# Antibody replacements against the naphthalene 1,2-dioxygenase ferredoxin

The target was the ferredoxin component of the naphthalene 1,2-dioxygenase system from Gammaproteobacteria.

Target sequence: MSWIGVCDAEQVQEDFPYSGNIDGKEIGIYLIDGEYYALEDVCPHAYALLSQGFVEDGKVECPLHEAVFDVKTGQCLHGPGGRNLNRYPVRVYDNQIQITFIEENVA

Starting antibody Fv, with VH and VL each numbered sequentially: VH: QVQLVQSGAEVKKPGASVKVSCKASGYTFIDYNMHWVRQAPGQGLEWMGYIMLKRGRTKYAQNFQDRVTMTRDTSISTAYMELSRLRSDDTAVYYCARNNYDKGAFILVYWGQGTTVTVSS VL: DIVMSQSPSSLSASVGDRVTITCKSSQSLYLSAIKNHAVAWYQQKPGKSPKLLIYWADKLESGVPDRFSGSGSGTDFTLTISSLQPEDFATYYCQQYRQFVTFGQGTKLEIK

The two are predicted to dock like this:
Amino acid sequence: MSWIGVCDAEQVQEDFPYSGNIDGKEIGIYLIDGEYYALEDVCPHAYALLSQGFVEDGKVECPLHEAVFDVKTGQCLHGPGGRNLNRYPVRVYDNQIQITFIEENVA
Amino acid sequence: QVQLVQSGAEVKKPGASVKVSCKASGYTFIDYNMHWVRQAPGQGLEWMGYIMLKRGRTKYAQNFQDRVTMTRDTSISTAYMELSRLRSDDTAVYYCARNNYDKGAFILVYWGQGTTVTVSS
Amino acid sequence: DIVMSQSPSSLSASVGDRVTITCKSSQSLYLSAIKNHAVAWYQQKPGKSPKLLIYWADKLESGVPDRFSGSGSGTDFTLTISSLQPEDFATYYCQQYRQFVTFGQGTKLEIK
């Protein structure tokens, strides 16, 4: 498990999530009640980045559609299709937001 | 035919507020976002924020966060932008602009004609 | 904040010329899920509102003449007019939408 640097902690604000491409994946970083969360950033319904939408009460709403996701769990709460978002472990180290990817286990 | 028709020019004094309207026609108003962009004389374009018209959700650019309010009245297909505590450097042409569903939320396809706001003492 | 730097600030060219305008972003605009870049180009004539020309770096907006094209990758993007026409004198703006919206400062194109 290796931690990958994403951004400075100050680049993540409650109303302004961070968005970046990390190791080929589109990742949004959110600050909710003093804690950081990392989710895939592309809305499953295409053409939108969730981090550019609306964050309120621990939820993010797609800027293009009515899709709503729980930021802490990645669970789809509302919207067509209903797919949950991938989420990633996150930590703060030396004032840097870092993430790690969950390895897929193939049987 | 998509049309965005904005309210007329305004002259204001420093410290006042201005409310610009943008009346939409030719499409289902609440299905799209409305963005606001301004342009000071001889200057470039500056994005101010957007409103999701169906639910009235707003996101403002950081430097306007404490002075701008974006609203809408869905019964008359009209979006509004209000800027308070005006300063002389708020003199600009203010545009409303709409995205297209198939292109994305932040690509500004249809534009109003602009509203000139002059702030002078 | 993603800064968009355009060059040149202005240029003068003749009808029929090939014109290029460049825009450089302070960070990559690439979106891997879309396999393209979050950059658009607008034309604005004096006294008029902006008009979308190009979106997603290289996609031509409906109704825009095919002498306009967009290209580039990463942080470096180009708008090209292959054969300049009299109606093309205008100011051109690039826009990033990787993180909300930032415009370049504009490039004024004057036609002789």
């Amino acid at each position: 498990m290796s931690w990958i640097g994403v951004c400075d902690a100050e680049q993540v604000q409650e109303d302004f999530p961070y968005s970046g491409n990390i190791d080929g994946k589109e990742i949004g970083i959110y600050l909710i009640d003093g804690e950081y969360y990392a989710l895939e950033d592309v809305c499953p319904h295409a053409y939108a980045l969730l981090s550019q939408g609306f964050v309120e009460d621990g939820k993010v709403e797609c800027p293009l559609h009515e899709a709503v996701f729980d930021v802490k769990t990645g669970q789809c709460l509302h919207g067509p299709g209903g797919r949950n978002l991938n989420r990633y472990p996150v930590r703060v180290y030396d004032n840097q937001i870092q993430i790690t990817f969950i390895e897929e286990n193939v049987a | 035919q998509v049309q965005l028709v904005q309210s007329g020019a305004e002259v204001k004094k420093p410290g006042a507020s201005v409310k610009v309207s943008c009346k939409a026609s030719g499409y289902t108003f609440i299905d799209y976002n409305m963005h606001w962009v301004r342009q000071a004389p001889g200057q470039g374009l500056e994005w101010m924020g957007y409103i999701m018209l169906k639910r009235g959700r707003t996101k403002y650019a950081q430097n306007f966060q404490d002075r701008v309010t974006m609203t809408r009245d869905t019964s008359i297909s009209t979006a509004y932008m209000e800027l308070s505590r005006l300063r002389s450097d708020d003199t600009a042409v203010y545009y409303c602009a709409r995205n297209n569903y198939d292109k994305g939320a932040f690509i500004l396809v249809y534009w109003g004609q602009g509203t000139t706001v002059t702030v002078s003492s | 904040d993603i800064v968009m730097s355009q060059s040149p600030s202005s240029l003068s060219a003749s009808v029929g010329d090939r014109v290029t305008i460049t825009c450089k972003s302070s960070q990559s605009l690439y979106l891997s899920a879309i396999k393209n870049h979050a950059v658009a180009w607008y034309q604005q004539k004096p006294g008029k509102s902006p008009k979308l020309l190009i979106y997603w770096a290289d996609k031509l907006e409906s109704g825009v003449p095919d002498r306009f094209s967009g290209s580039g990758s990463g942080t470096d993007f180009t708008l090209t007019i292959s054969s300049l026409q009299p109606e093309d004198f205008a100011t051109y703006y690039c826009q990033q939408y990787r993180q909300f919206v930032t415009f370049g400062q504009g490039t004024k194109l004057e036609i002789k």

All structures and outcomes described here are a model's predictions, plausible but never measured.

## VH I30->T and VL F100->S

With VH I30->T and VL F100->S, the binder was expected to bind less tightly than the starting design, which remained the template. VH I30 had no stable target contact, whereas VL F100, in CDR-L3, rested against target F16 and Q52. Losing that aromatic surface was a plausible cost, but the mutant could not be placed reliably.

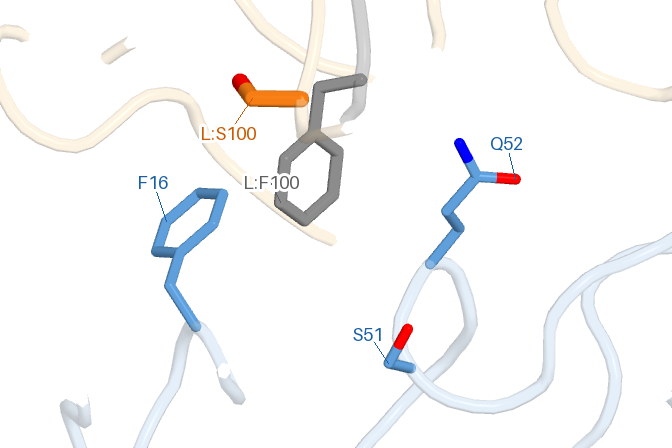
VL F100->S near target F16 and Q52, with the old side chain gray, the new one orange and target residues blue. In every panel, a dashed line is a polar contact in that particular model; a bond that most other predictions lack is treated as absent in the text.

## VL S32->K and VL R98->Y

The VL S32->K, R98->Y mutant probably bound far worse, according to the model, and was dropped. In the template, VL S32 hydrogen-bonded to target N21, G24 and E26, while VL R98 hydrogen-bonded to target S19 and formed a salt bridge with E26. The replacements may have disrupted this polar network, although the new complex was too uncertain to tell.

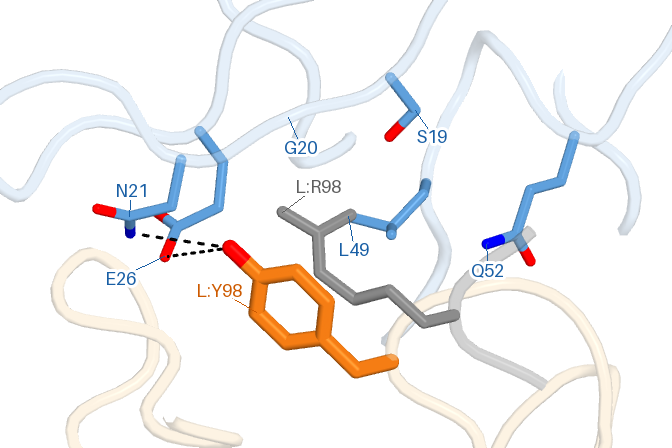
VL R98->Y beside target S19, G20, N21 and E26.

## VL L31->I and VL I34->F

One would expect the VL L31->I, I34->F mutant to bind more tightly than the template. In CDR-L1, I31 kept the leucine's contact with target L49 and added E26. VL I34 had made no lasting contact, but the phenylalanine reached target V42, Y47, A48 and L49. Covering this largely hydrophobic patch may have helped, though neither replacement was tested alone. Both entered the template.

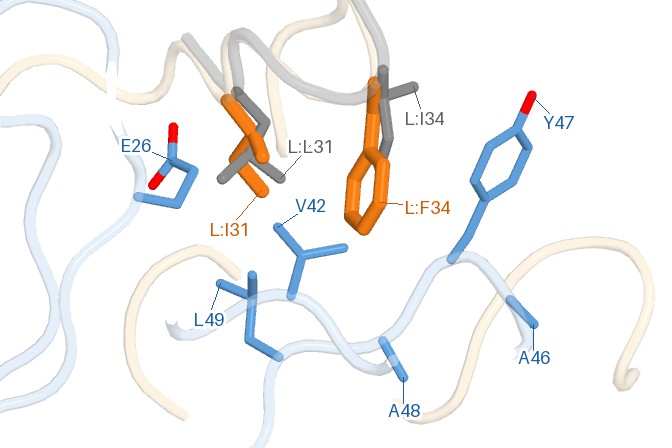
VL I34->F and L31->I with target E26, V42, Y47, A48 and L49.

## VH M52->K and VL Q99->S

With VH M52->K and VL Q99->S, binding was expected to tighten, and both were carried forward. In CDR-H2, the methionine had simply leaned on target F54. Lysine kept that contact, formed a salt bridge with target E61 and hydrogen-bonded to the backbone of C62 and H65. A long aliphatic stem with a charged tip seemed well suited to this site. Meanwhile, VL S99 gave up the glutamine's hydrogen bond to the target S19 backbone and only grazed Q52.

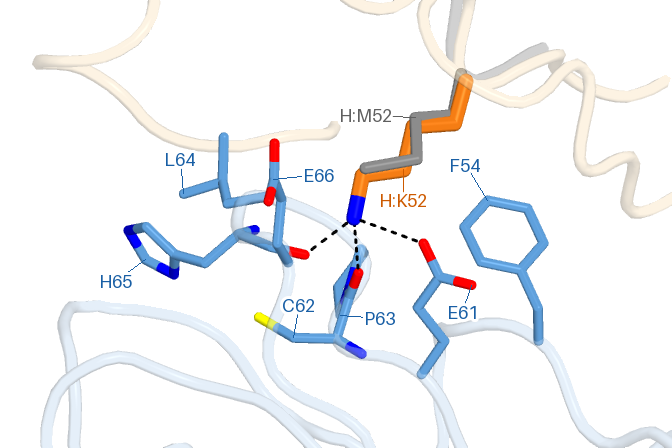
VH M52->K among target F54, E61, C62 and H65.

## VL A38->S and VL S99->H

The VL A38->S, S99->H mutant was predicted to bind better and became the template. VL position 38 made no steady contact as either residue. The larger histidine in CDR-L3 lay against target S19, and VL R98 regained a backbone hydrogen bond to target Q52 that had disappeared in the previous step. A better-seated loop could explain the gain, though VL S38 may have helped indirectly.

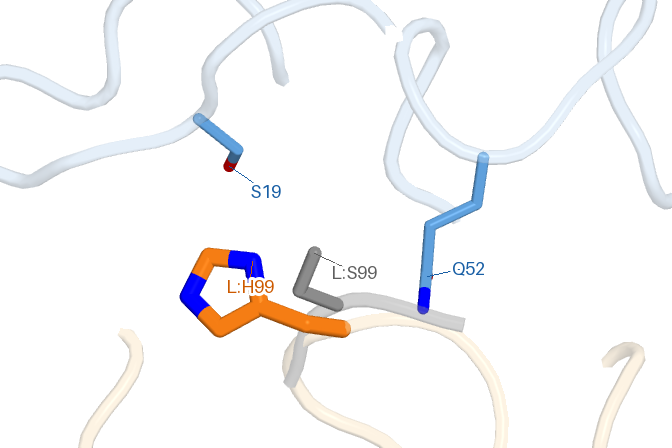
VL S99->H with target S19 and Q52.

## VH A105->I and VL A33->V

One would expect the VH A105->I, VL A33->V mutant to bind far more weakly than the template, which was retained. Neither larger side chain found a new partner: VH I105, in CDR-H3, still met target P63 and L64, and VL V33 still met target V42. However, VH Y50 and F106 lost target P63, and VH Y101 lost target H65. The added bulk may have pushed these rings off the surface.

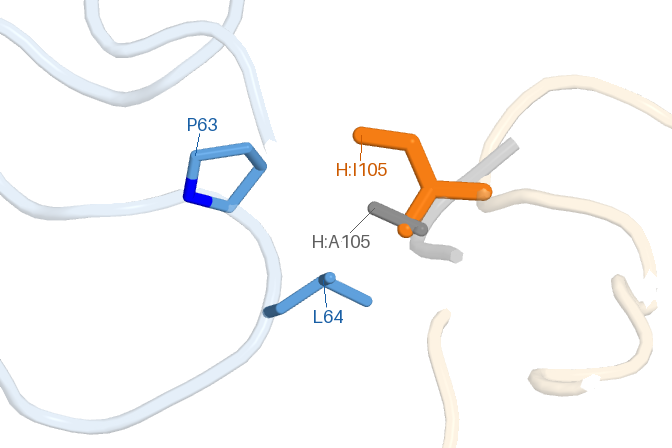
VH A105->I next to target P63 and L64.

## VH Y50->R and VL F100->T

With VH Y50->R and VL F100->T, the binder was expected to bind much less tightly, so neither was kept. In CDR-H2, arginine preserved the tyrosine's hydrogen bond to the target Q52 backbone and its contact with F54, but lost P63. VL T100 touched target F16 but no longer Q52. Both sites appeared to prefer a broad ring that could span neighbouring target residues.

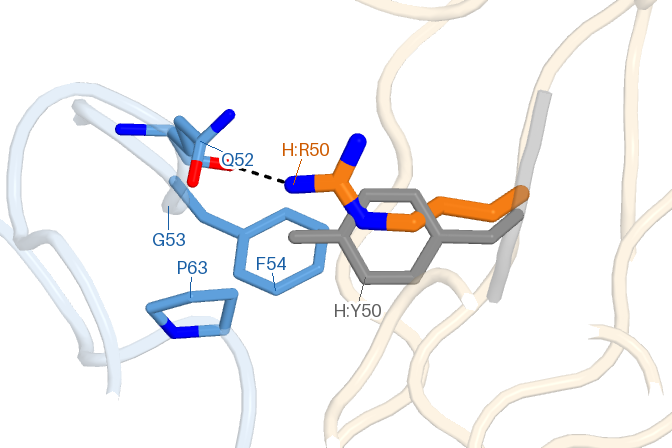
VH Y50->R with target Q52, F54 and P63.

## VH K52->L and VH F106->Y

The VH K52->L, F106->Y mutant was predicted to bind far worse and was set aside. Leucine still touched target F54 but had no amino group to engage E61 or the backbone of C62 and H65. In CDR-H3, Y106 gained a hydrogen bond to the target Q52 backbone while losing the phenylalanine's contact with P63. Either loss could have mattered.

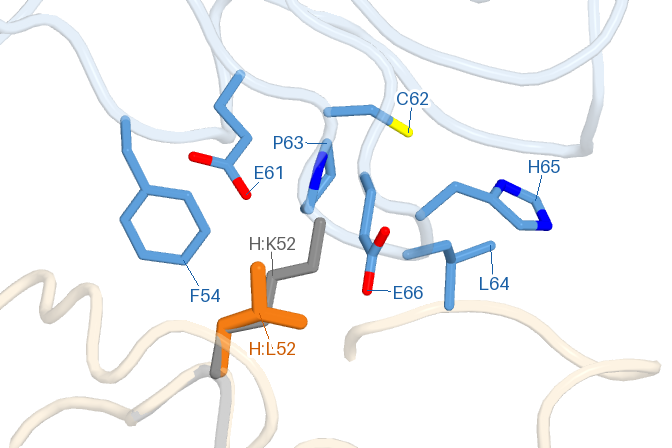
VH K52->L near target F54, E61, C62 and H65.

## VH K52->M and VH A105->V

One would expect the VH K52->M, A105->V mutant to bind much more weakly, so the template stood. Methionine, like leucine, kept target F54 and lost the lysine's polar interactions. VH V105 retained target P63 and L64, but its neighbour VH F106 came away from P63, as it had alongside isoleucine. Lost charge and crowding were both plausible causes.

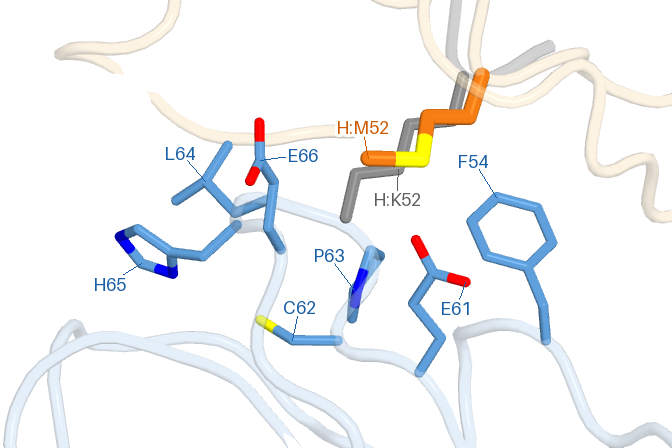
VH K52->M beside target F54, E61, C62 and H65.

## VH A105->I and VL H99->Q

With VH A105->I and VL H99->Q, far weaker binding was expected, and the template was unchanged. Glutamine exchanged the histidine's packing against target S19 for a hydrogen bond to its backbone. Isoleucine kept target P63 and L64, yet VH Y50 and F106 again lost P63, and VL F34 lost target V42. The recurring disturbance around target P63 suggested that VH position 105 had little spare room.

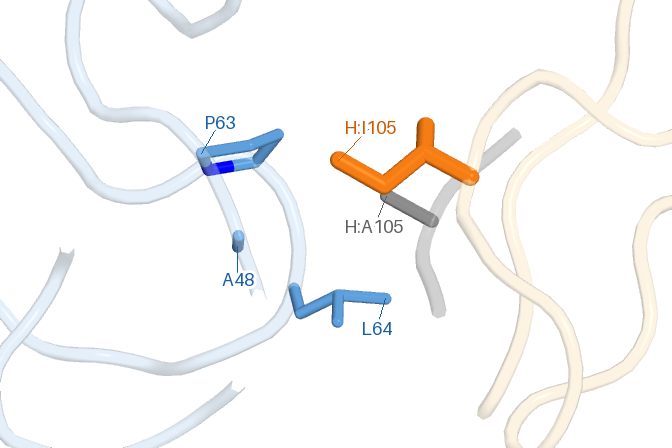
VH A105->I with target A48, P63 and L64.

## VH K54->G and VL R98->G

The VH K54->G, VL R98->G mutant probably bound worse, by the model's estimate, and was not kept. The glycines removed the salt bridges from VH K54 to target E66 and from VL R98 to target E26, along with the arginine's hydrogen bond to S19. VL G98 still bonded to target Q52 through its backbone. VH R55 picked up a salt bridge to target E66, perhaps cushioning the loss.

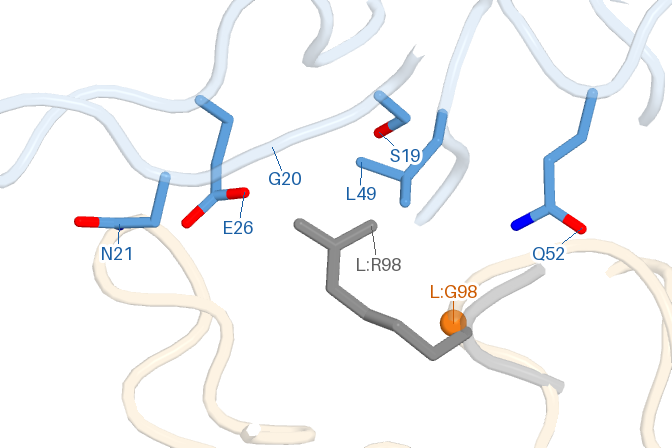
VL R98->G near target S19, E26 and Q52.

## VL F34->Y and VL F100->P

One would expect the VL F34->Y, F100->P mutant to bind more weakly than the template, which stayed in place. Tyrosine kept target V42 and Y47 and hydrogen-bonded to the A48 backbone, but lost L49. Proline touched target F16 without reaching Q52. Although VH K59 also gained hydrogen bonds to the backbone of target S51 and G53, the new bonds apparently did not repay the lost packing.

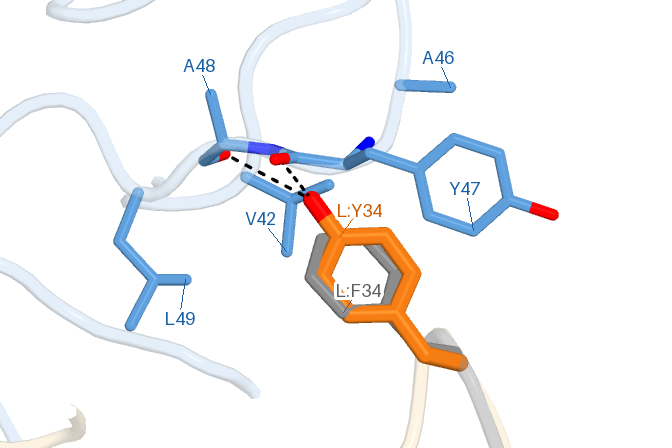
VL F34->Y with target V42, Y47, A48 and L49.

## VH N33->F and VH L108->M

With VH N33->F and L108->M, the binder was expected to bind far less tightly, and both were discarded. In CDR-H1, phenylalanine traded the asparagine's hydrogen bond to the target P63 backbone for nonpolar contact with P63 and L64. VH Y50 lost target P63 and VH A105 lost target L64, suggesting that the ring displaced its neighbours. VH position 108 had no stable target contact before or after, so its part was unclear.

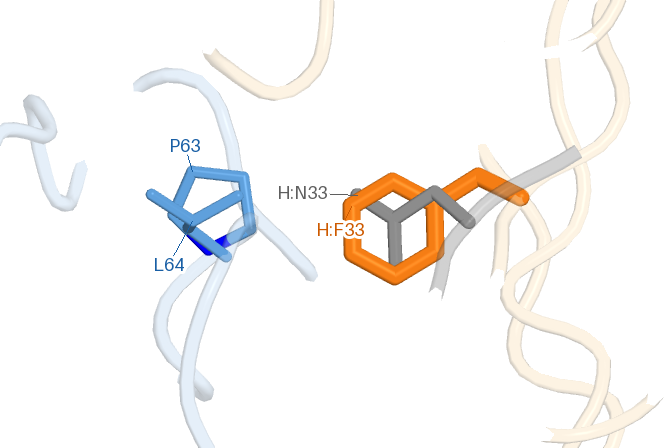
VH N33->F beside target P63 and L64.

## VH N33->V and VL R98->Y

The VH N33->V, VL R98->Y mutant was predicted to bind worse and was rejected. Valine only brushed target P63, without the hydrogen bond. Tyrosine met target G20 and hydrogen-bonded to E26 and the N21 backbone, but gave up the arginine's salt bridge and its bond to S19. VL S32 also lost its side-chain bond to target E26. A neutral ring seemed a poor substitute for a positive charge here, though the valine may have shared the blame.

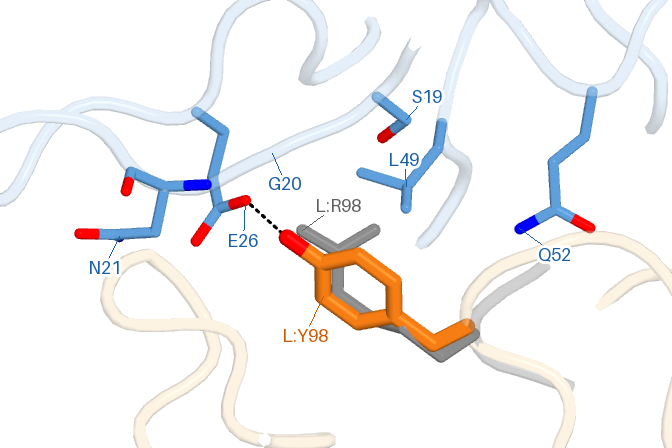
VL R98->Y among target S19, G20, N21 and E26.

## VH K59->P and VH Y101->M

One would expect the VH K59->P, Y101->M mutant to bind more weakly than the template, and it was not adopted. In CDR-H2, proline kept target F54 but lost the lysine's hydrogen bond to the D15 backbone. In CDR-H3, methionine kept target L64 but lost the tyrosine's packing and hydrogen bond with H65. These losses may have outweighed new contacts from VL H99 to target F16 and P17.

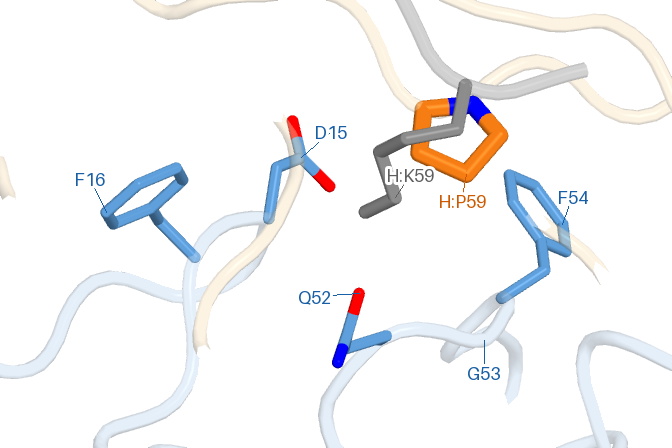
VH K59->P with target D15, F16 and F54.

## The final design and what the target favored

The best design carried VH M52->K with VL L31->I, I34->F, A38->S and Q99->H. It was predicted to bind far better than the start, with a confidently modelled interface.

Final sequence: VH: QVQLVQSGAEVKKPGASVKVSCKASGYTFIDYNMHWVRQAPGQGLEWMGYIKLKRGRTKYAQNFQDRVTMTRDTSISTAYMELSRLRSDDTAVYYCARNNYDKGAFILVYWGQGTTVTVSS VL: DIVMSQSPSSLSASVGDRVTITCKSSQSLYISAFKNHSVAWYQQKPGKSPKLLIYWADKLESGVPDRFSGSGSGTDFTLTISSLQPEDFATYYCQQYRHFVTFGQGTKLEIK

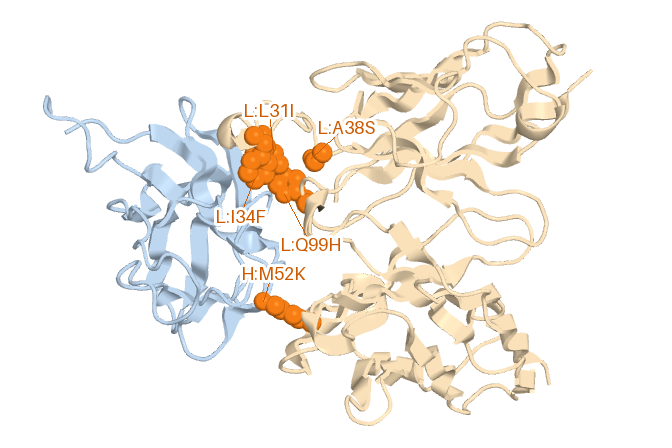
The whole final complex, with the target pale blue, the binder pale orange and side chains that differ from the start as orange spheres.

Because replacements came in pairs, preferences at single positions remained inferences. The predictions favored positive side chains facing the target's glutamates: VH K52 at E61, VH K54 at E66 and VL R98 at E26. VH R55 and R57 added salt bridges but were never varied.

They also favored aromatic rings across the neighbouring surface: VL F34 on target V42 and Y47 to L49, VL F100 on target F16 and Q52, VL H99 beside target S19, and VH Y50, Y101 and F106 around target P63 to H65. Small residues suited the sites between, with VH N33 and VL S32 supplying hydrogen bonds and VH A105 apparently leaving room for the rings.

The predictions argued against adding bulk at VH 33 or 105, removing the positive charges tested, or trading a ring's hydrophobic contact for an extra hydrogen bond.